Engineer: How does a small helical protein cover exposed aromatic rings while also accommodating the charged side chains around them? That is the problem at this site on a flavodoxin-like domain-containing protein from Thermococci.

The target sequence is: MKGLSSTKTDQSVGEIVRVCIIYDTKRGSTEKVAHWITEAIRDIAEVRVSRVTESPNVDDCDLVVIGAPIYYERPLPSVIEFIRSRNGFDGKRVAVFILCIADKFGKLGKKYTEARYMRLIIEPIRGEIIAKRVFDGWILRENIDQRHLAQDWIKRVLRAFQEGEVIDGIEHP

The starting minibinder, of 70 residues, is: SLAAEDDDFRRNLLAFVRNMLPHIAGEIRETRAKLAKDPNHPKYQQDLKELLEMRAQMQKMEAILISTAN

A model of the two together, with the target as the first chain:
Amino acid sequence: MKGLSSTKTDQSVGEIVRVCIIYDTKRGSTEKVAHWITEAIRDIAEVRVSRVTESPNVDDCDLVVIGAPIYYERPLPSVIEFIRSRNGFDGKRVAVFILCIADKFGKLGKKYTEARYMRLIIEPIRGEIIAKRVFDGWILRENIDQRHLAQDWIKRVLRAFQEGEVIDGIEHP
Amino acid sequence: SLAAEDDDFRRNLLAFVRNMLPHIAGEIRETRAKLAKDPNHPKYQQDLKELLEMRAQMQKMEAILISTAN
């Protein structure tokens, strides 16, 4: 029986990471990102993907990936309410992503996204945030660039988790 | 319904534009103040050009979103 003692590490060498991808979506774009990141890591991690409306349990998650679109100038309230209902994922490591259109408007748009939108979703999180990412809010059905960005991102996030590292700053498309 | 969802999306986008325009105006004012002190600074000149283009784009977007309202 492996892992009888937990006094030294969060994770044993060779253990499968349990990644819980939790999101809500308004017009489908956030759901597409959740699908793309699931697709990228389902063969190398135990992935559970849920909308917040399914009220998923996070107690046995190693890594929580929480995502929301920006709608009416804030992250979907359902996602914020879920984060709060889970005590901000206290004791967990968390990767965060948002979808918005502001980021497409140059440096000012990126500053606006960071100072307003990202701050709003980070604020209720009590867990250790190891990655923060922005994706374009209008993801067309065949937006290959956004798919590759999402899949590369989650692979880097999973590696950072396994190595006990943090990806500094807010990553933009 | 699709019509209700399209109107909701339009109002969402309009809210973004209306919140962004004051921030752009503030950045323009600050960049113009910097240029008043150093009129030929190439970075501030480029920043102002980009801000003015962004404002024009957002104003056009606002006009379209208002004109398609019922």

Analyst: The binder's first helix runs from target loop residues R27, Y71 and Y72 to a hydrophobic patch around F105, L108 and Y112, which its second helix also reaches. All structures here, and all verdicts on whether binding rises, falls or holds, are computed rather than measured.

Engineer: Binder M20, in the first helix, rests on target L108 and Y112. What does M20F do?

Analyst: The predicted effect is positive, and this mutant becomes the current lead. F20 keeps both contacts and adds target F105 and G109, so the ring probably fills the patch more completely.

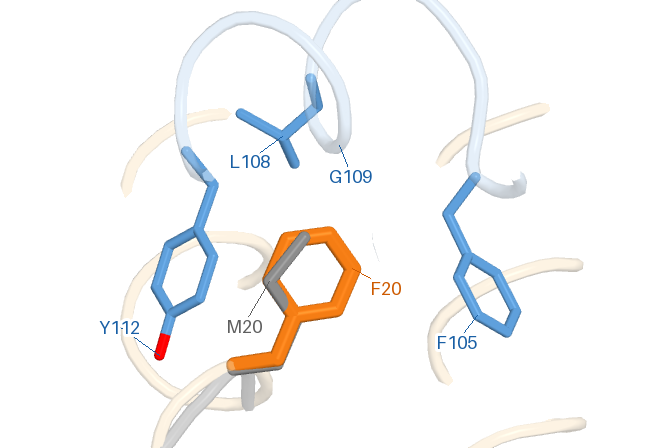
M20F is shown with the old side chain in gray, the new one in orange, and target F105, L108, G109 and Y112 in blue. These views use one predicted model apiece and draw its polar contacts as dashes; a bond that most other predictions lack is treated as absent in the text.

Engineer: What about F9L+N12F? Binder F9 touches target R27, while N12 lies against target Y71 and Y72 and hydrogen-bonds to the Y72 backbone.

Analyst: This is expected to be a weaker binder. L9 touches target R27 and I139, and F12 still meets both tyrosines, but the backbone bond goes, as does one between binder N19 and target E73. A bulky ring may suit position 12 less well than an amide, though neither mutation is isolated.

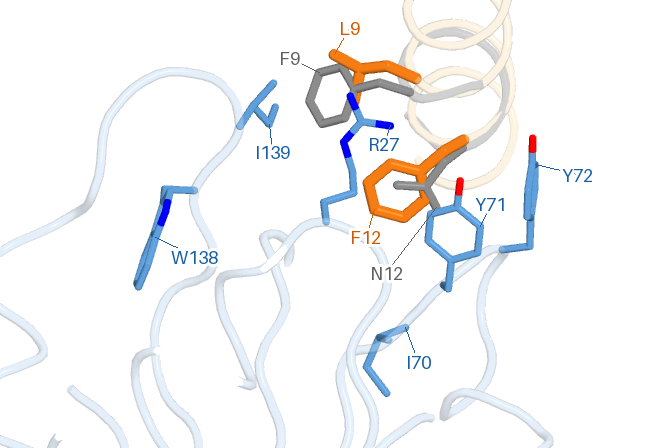
N12F and F9L appear with target R27, Y71, Y72 and I139.

Engineer: Binder R11 leans on target Y72, and F20 sits in the hydrophobic patch. How does R11E+F20Y fare?

Analyst: It is far inferior by the score. E11 still touches target Y72, while Y20 bonds to the target G109 backbone and loses F105. A hydroxyl may suit this greasy spot poorly, though the charge reversal could also contribute.

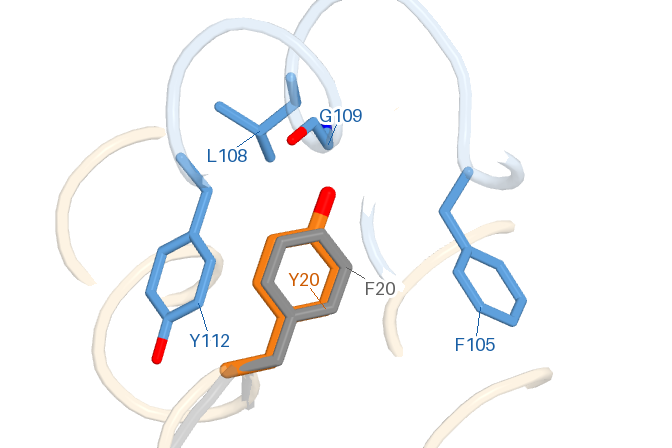
F20Y is drawn among target F105, L108, G109 and Y112.

Engineer: Binder E27 only grazes target L108. What if E27Q removes its charge?

Analyst: Predicted binding is about the same, so the current lead stays. Q27 settles against target L108, and binder N19 switches its hydrogen bond from target E73 to R116, apparently for no net gain.

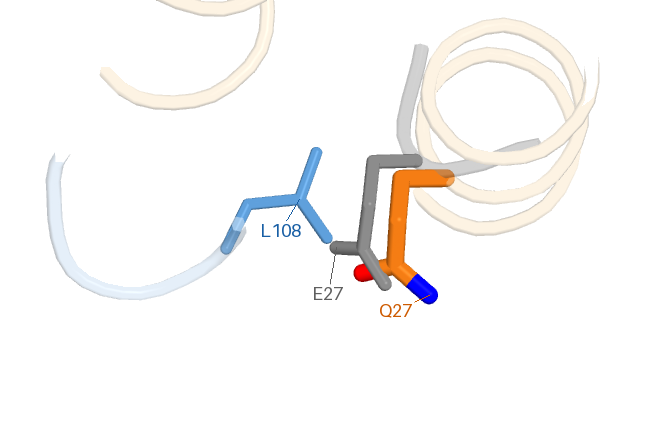
E27Q is shown beside target L108.

Engineer: And E5Q+F16H? Binder E5 brushes target R27, while F16 nestles among target E73, I101, A102, F105 and Y112.

Analyst: The predicted effect is strongly negative. The mutant cannot be placed reliably on the target, so its contacts are unknown. A polar ring in a largely hydrophobic pocket is a plausible cause, but that mutation is not isolated.

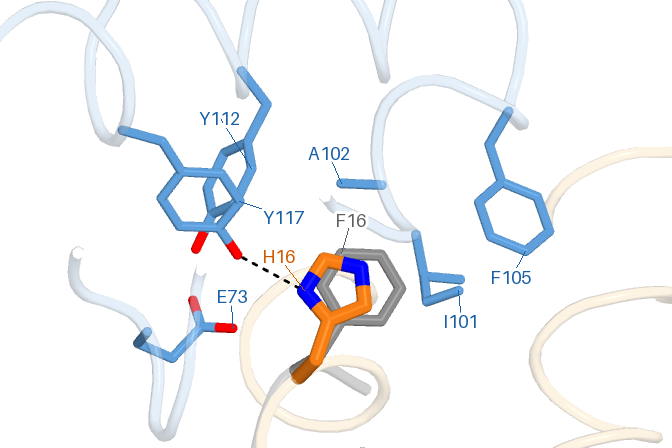
F16H is pictured with target E73, I101, A102, F105 and Y112.

Engineer: Binder D8 lies against target Y71 and Y72 and hydrogen-bonds to both. What happens with D8Q?

Analyst: The mutant is inferior by the score. Q8 makes only glancing contact with target K26, Y71 and Y72. The short carboxylate seems to fit the tyrosines in a way the longer, neutral amide does not.

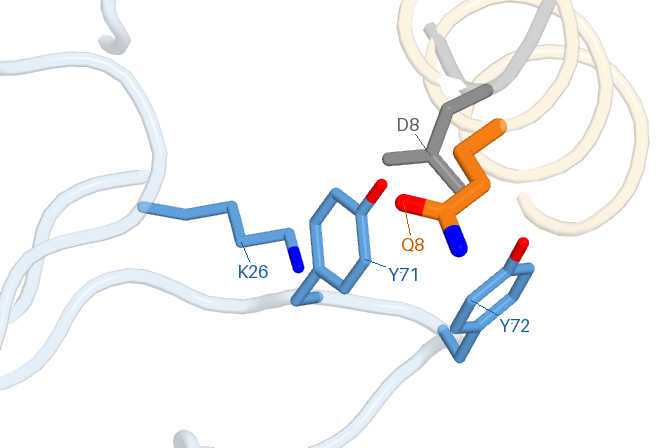
D8Q appears near target K26, Y71 and Y72.

Engineer: F20H+E27P changes the binder's ring in the hydrophobic patch and the glutamate skimming target L108. What follows?

Analyst: A much weaker binder is expected, with no dependable bound structure. Histidine is more polar than phenylalanine, and proline tends to disrupt helices, so either could be responsible.

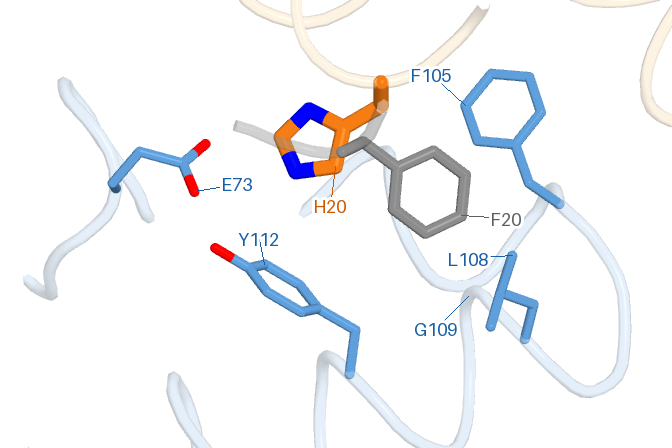
F20H is shown with target F105, L108, G109 and Y112.

Engineer: Consider F16H+I24V, which alters the binder's ring beside target I101 and F105 and its isoleucine on target L108.

Analyst: This mutant is far inferior by the score. V24 retains its contact, and H16 hydrogen-bonds to target E73 and Y117 but loses F105. The new bonds probably fail to repay the cost of burying a polar ring, although I24V may share the blame.

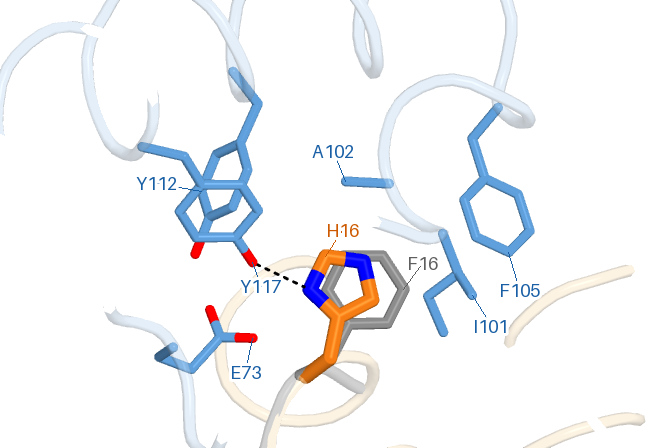
F16H is drawn with target E73, I101, F105, Y112 and Y117.

Engineer: What of E5D+N12W+A15R+F20L? Binder E5 and A15 lightly touch the target's loops, N12 bonds to the target Y72 backbone, and F20 covers the patch.

Analyst: The predicted effect is negative and large, and no trustworthy placement emerges. Bulky residues might crowd the loops while leucine underfills the patch, but the causes cannot be separated.

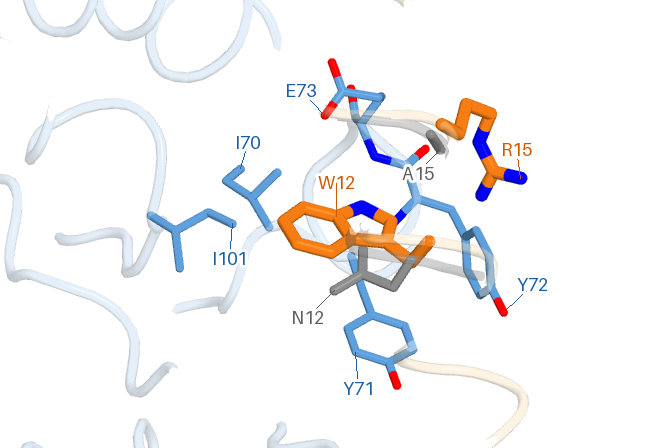
N12W and A15R, with the mutant laid onto the earlier design's pose, appear beside target Y71, Y72 and E73.

Engineer: And D8V+N12V+F16V+F20V? That replaces the binder's polar partners for target Y71 and Y72 and its rings against target F105 and Y112.

Analyst: It is expected to be a far weaker binder, and its position on the target is uncertain. Valine's side chain cannot hydrogen-bond, has little reach and favors helices poorly, all of which may matter.

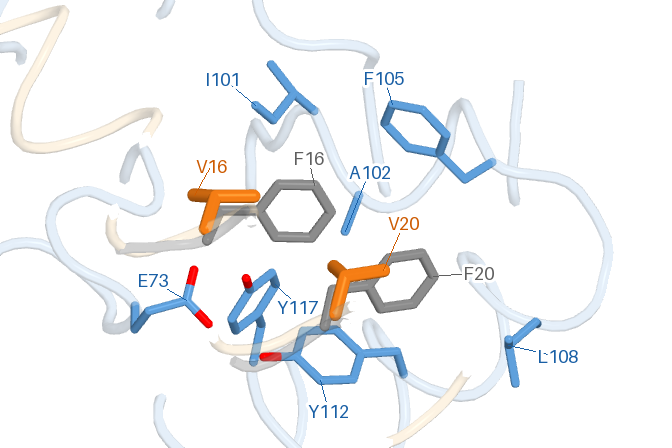
F16V and F20V, overlaid on the earlier design's pose, are shown with target I101, F105, L108 and Y112.

Engineer: Binder F9 contacts target R27, and binder H23 contacts target Y112. What does F9I+H23F give?

Analyst: It is superior by the score, so both mutations join M20F in the current lead. I9 touches target R27 and W138, and F23 spans target L108, K111 and Y112. Binder E27 gains a salt bridge to target K111, and binder R11 bonds to target Y72, though D8 loses some contact there. Broader hydrophobic coverage may explain the gain, with neither mutation credited alone.

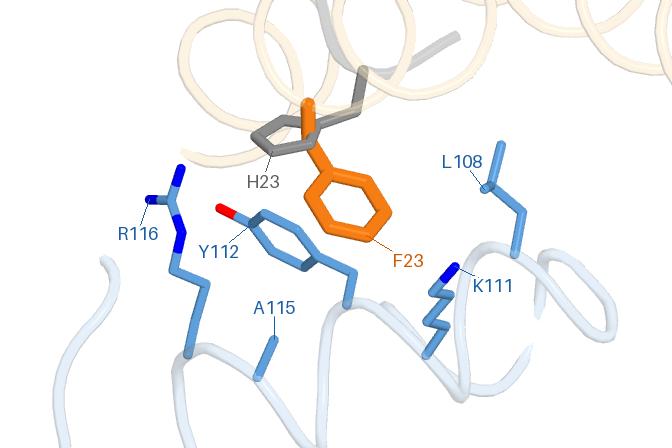
H23F is pictured against target L108, K111 and Y112.

Engineer: On the binder's second helix, M54 touches target F105 and L108, and M58 touches F105. What about M54Q+M58R?

Analyst: The predicted effect is neutral, and neither is kept. Q54 stays on target L108 and bonds to the F105 backbone, while R58 lies against F105. These flanking positions seem to tolerate long polar side chains.

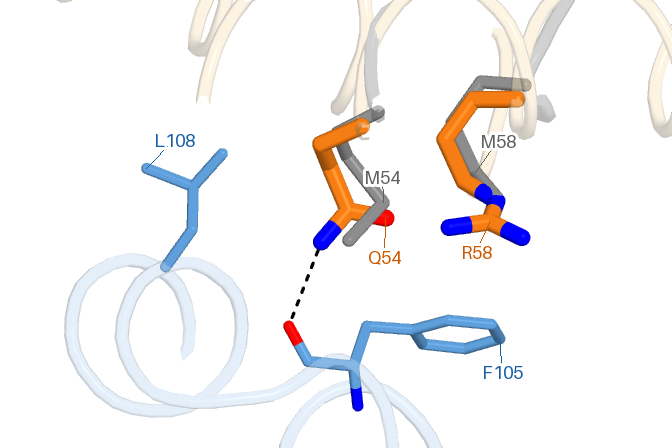
M54Q and M58R appear with target F105 and L108.

Engineer: Binder R11 now bonds to target Y72, and A15 just reaches target E73. How does R11K+A15M compare?

Analyst: By the score it is level with the current lead, which stands. K11 keeps the contact without the hydrogen bond, and M15 rests on target Y72 and E73. The loss and gain may cancel.

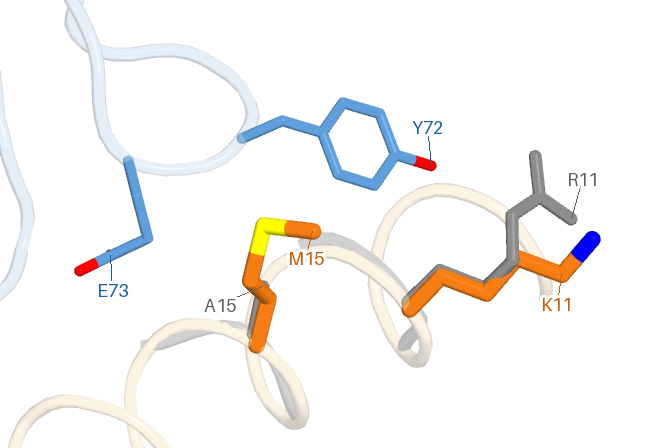
A15M and R11K are drawn beside target Y72 and E73.

Engineer: What about E5D+F16K, changing the binder's glutamate near target R27 and its ring among target I101, A102, F105 and Y112?

Analyst: The predicted effect is negative. D5 remains marginal, while K16 touches target E73 and F105 and bonds to the I101 backbone, but loses A102 and Y112. A slender, charged chain probably fills this pocket less well than phenylalanine.

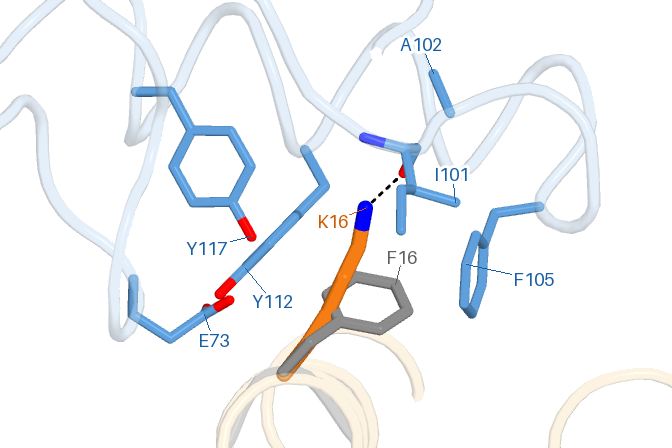
F16K is shown among target E73, I101, A102, F105 and Y112.

Engineer: Take N12Q+H41N. Binder N12 touches target Y71, Y72 and W138 and bonds to the Y72 backbone, whereas binder loop residue H41 makes no lasting contact.

Analyst: Expected binding is essentially unchanged, so neither carries forward. Q12 keeps the tyrosines but loses W138 and the bond, and N41 stays off the target. That bond may therefore be dispensable, and its loss alone is unlikely to explain the F9L+N12F result.

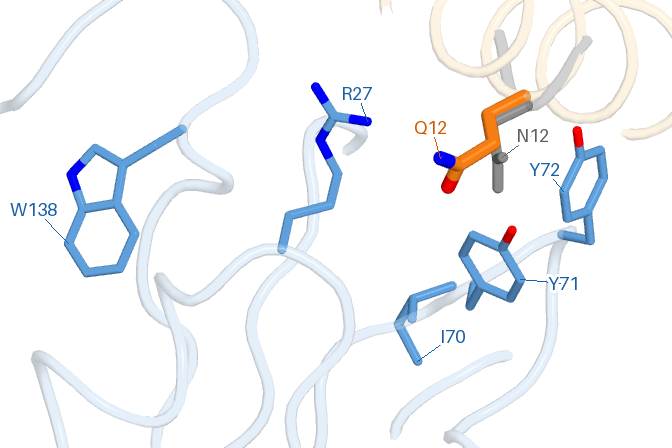
N12Q appears with target Y71, Y72 and W138.

Engineer: Binder F20 covers target F105, L108, G109 and Y112, and L51, on the binder's second helix, rests on L108. What does F20N+L51G do?

Analyst: A far weaker binder is expected. N20 reaches only target Y112, G51 scarcely meets target L108, and binder F23 loses L108 as well. Much of the hydrophobic patch is probably left uncovered, and glycine may also loosen the helix.

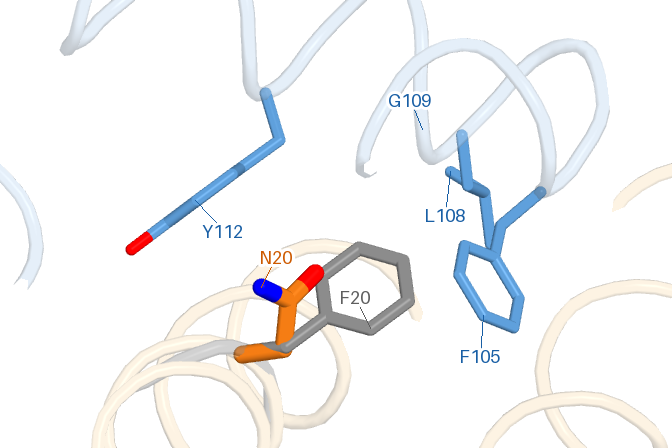
F20N is pictured with target F105, L108, G109 and Y112.

Engineer: And D7E+N12Q? Binder D7 has no stable target contact, while N12 is the amide beside target Y71, Y72 and W138.

Analyst: The two designs are comparable by the score, and the current lead remains. E7 finds no steady partner, and Q12 again lacks the backbone bond. Binder D8 regains packing and a backbone hydrogen bond with target Y72, and either amide seems acceptable at position 12.

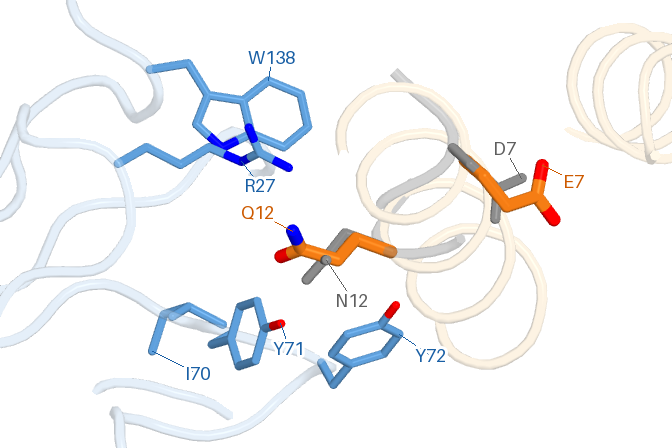
N12Q and D7E are drawn with target R27, Y71, Y72 and W138.

Engineer: How about D6R+A15L+L51A+T68L? Binder D6 and T68 have no consistent target partner, A15 grazes target E73, and L51 leans on target L108.

Analyst: The predicted effect is positive, and all four mutations enter the current lead. L15 lies across target Y72 and E73, A51 only skims target L108, and R6 and L68 make no lasting contact. Binder D47 gains a salt bridge to target K107 and binder D8 recovers its contacts with target Y72, while binder N12 loses target Y71 and binder F23 loses target L108. The added loop coverage and salt bridge may drive the gain, but no single mutation can be credited.

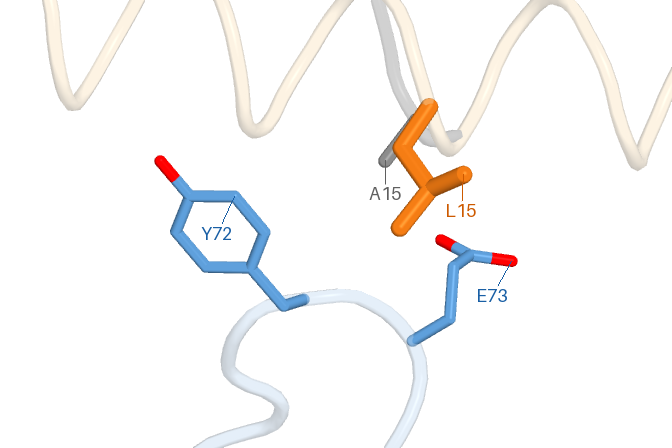
A15L is shown beside target Y72 and E73.

Engineer: Which design is best overall?

Analyst: The one carrying D6R+F9I+A15L+M20F+H23F+L51A+T68L. It is expected to be a far stronger binder than the start, and its interface is predicted with confidence.

Its sequence is: SLAAERDDIRRNLLLFVRNFLPFIAGEIRETRAKLAKDPNHPKYQQDLKEALEMRAQMQKMEAILISLAN

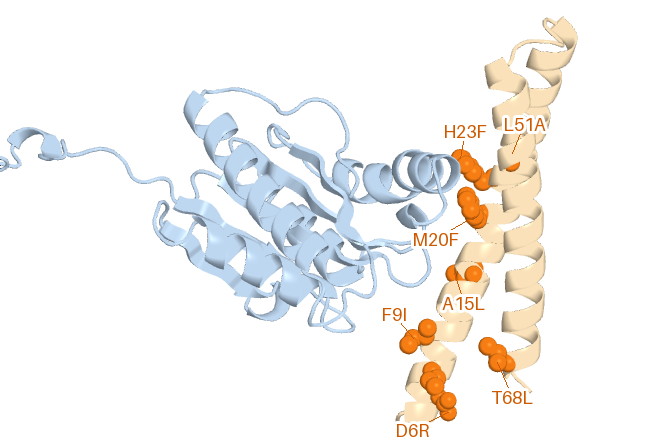
The whole final complex is shown with the target in pale blue, the binder in pale orange, and the side chains that differ from the start as orange spheres.

Engineer: What does this target want from a binder?

Analyst: The predictions favor phenylalanine at binder positions 16 and 20, together covering the target patch of A102, F105, L108 and Y112. They also favor aspartate at 8 to hydrogen-bond with target Y71 and Y72, and an amide at 12 alongside it. Isoleucine at 9, leucine at 15 and phenylalanine at 23 extend the hydrophobic surface, though each arrives with other mutations. Around the rim, the binder's acidic residues pair with target R27, K107 and K111 in the model, while binder positions 54 and 58 tolerate long polar side chains.

The predictions disfavor glutamine at 8 and, on the less direct evidence of combined mutations, large rings at 12, proline or glycine within the helices, and polar, charged or small side chains at 16 or 20.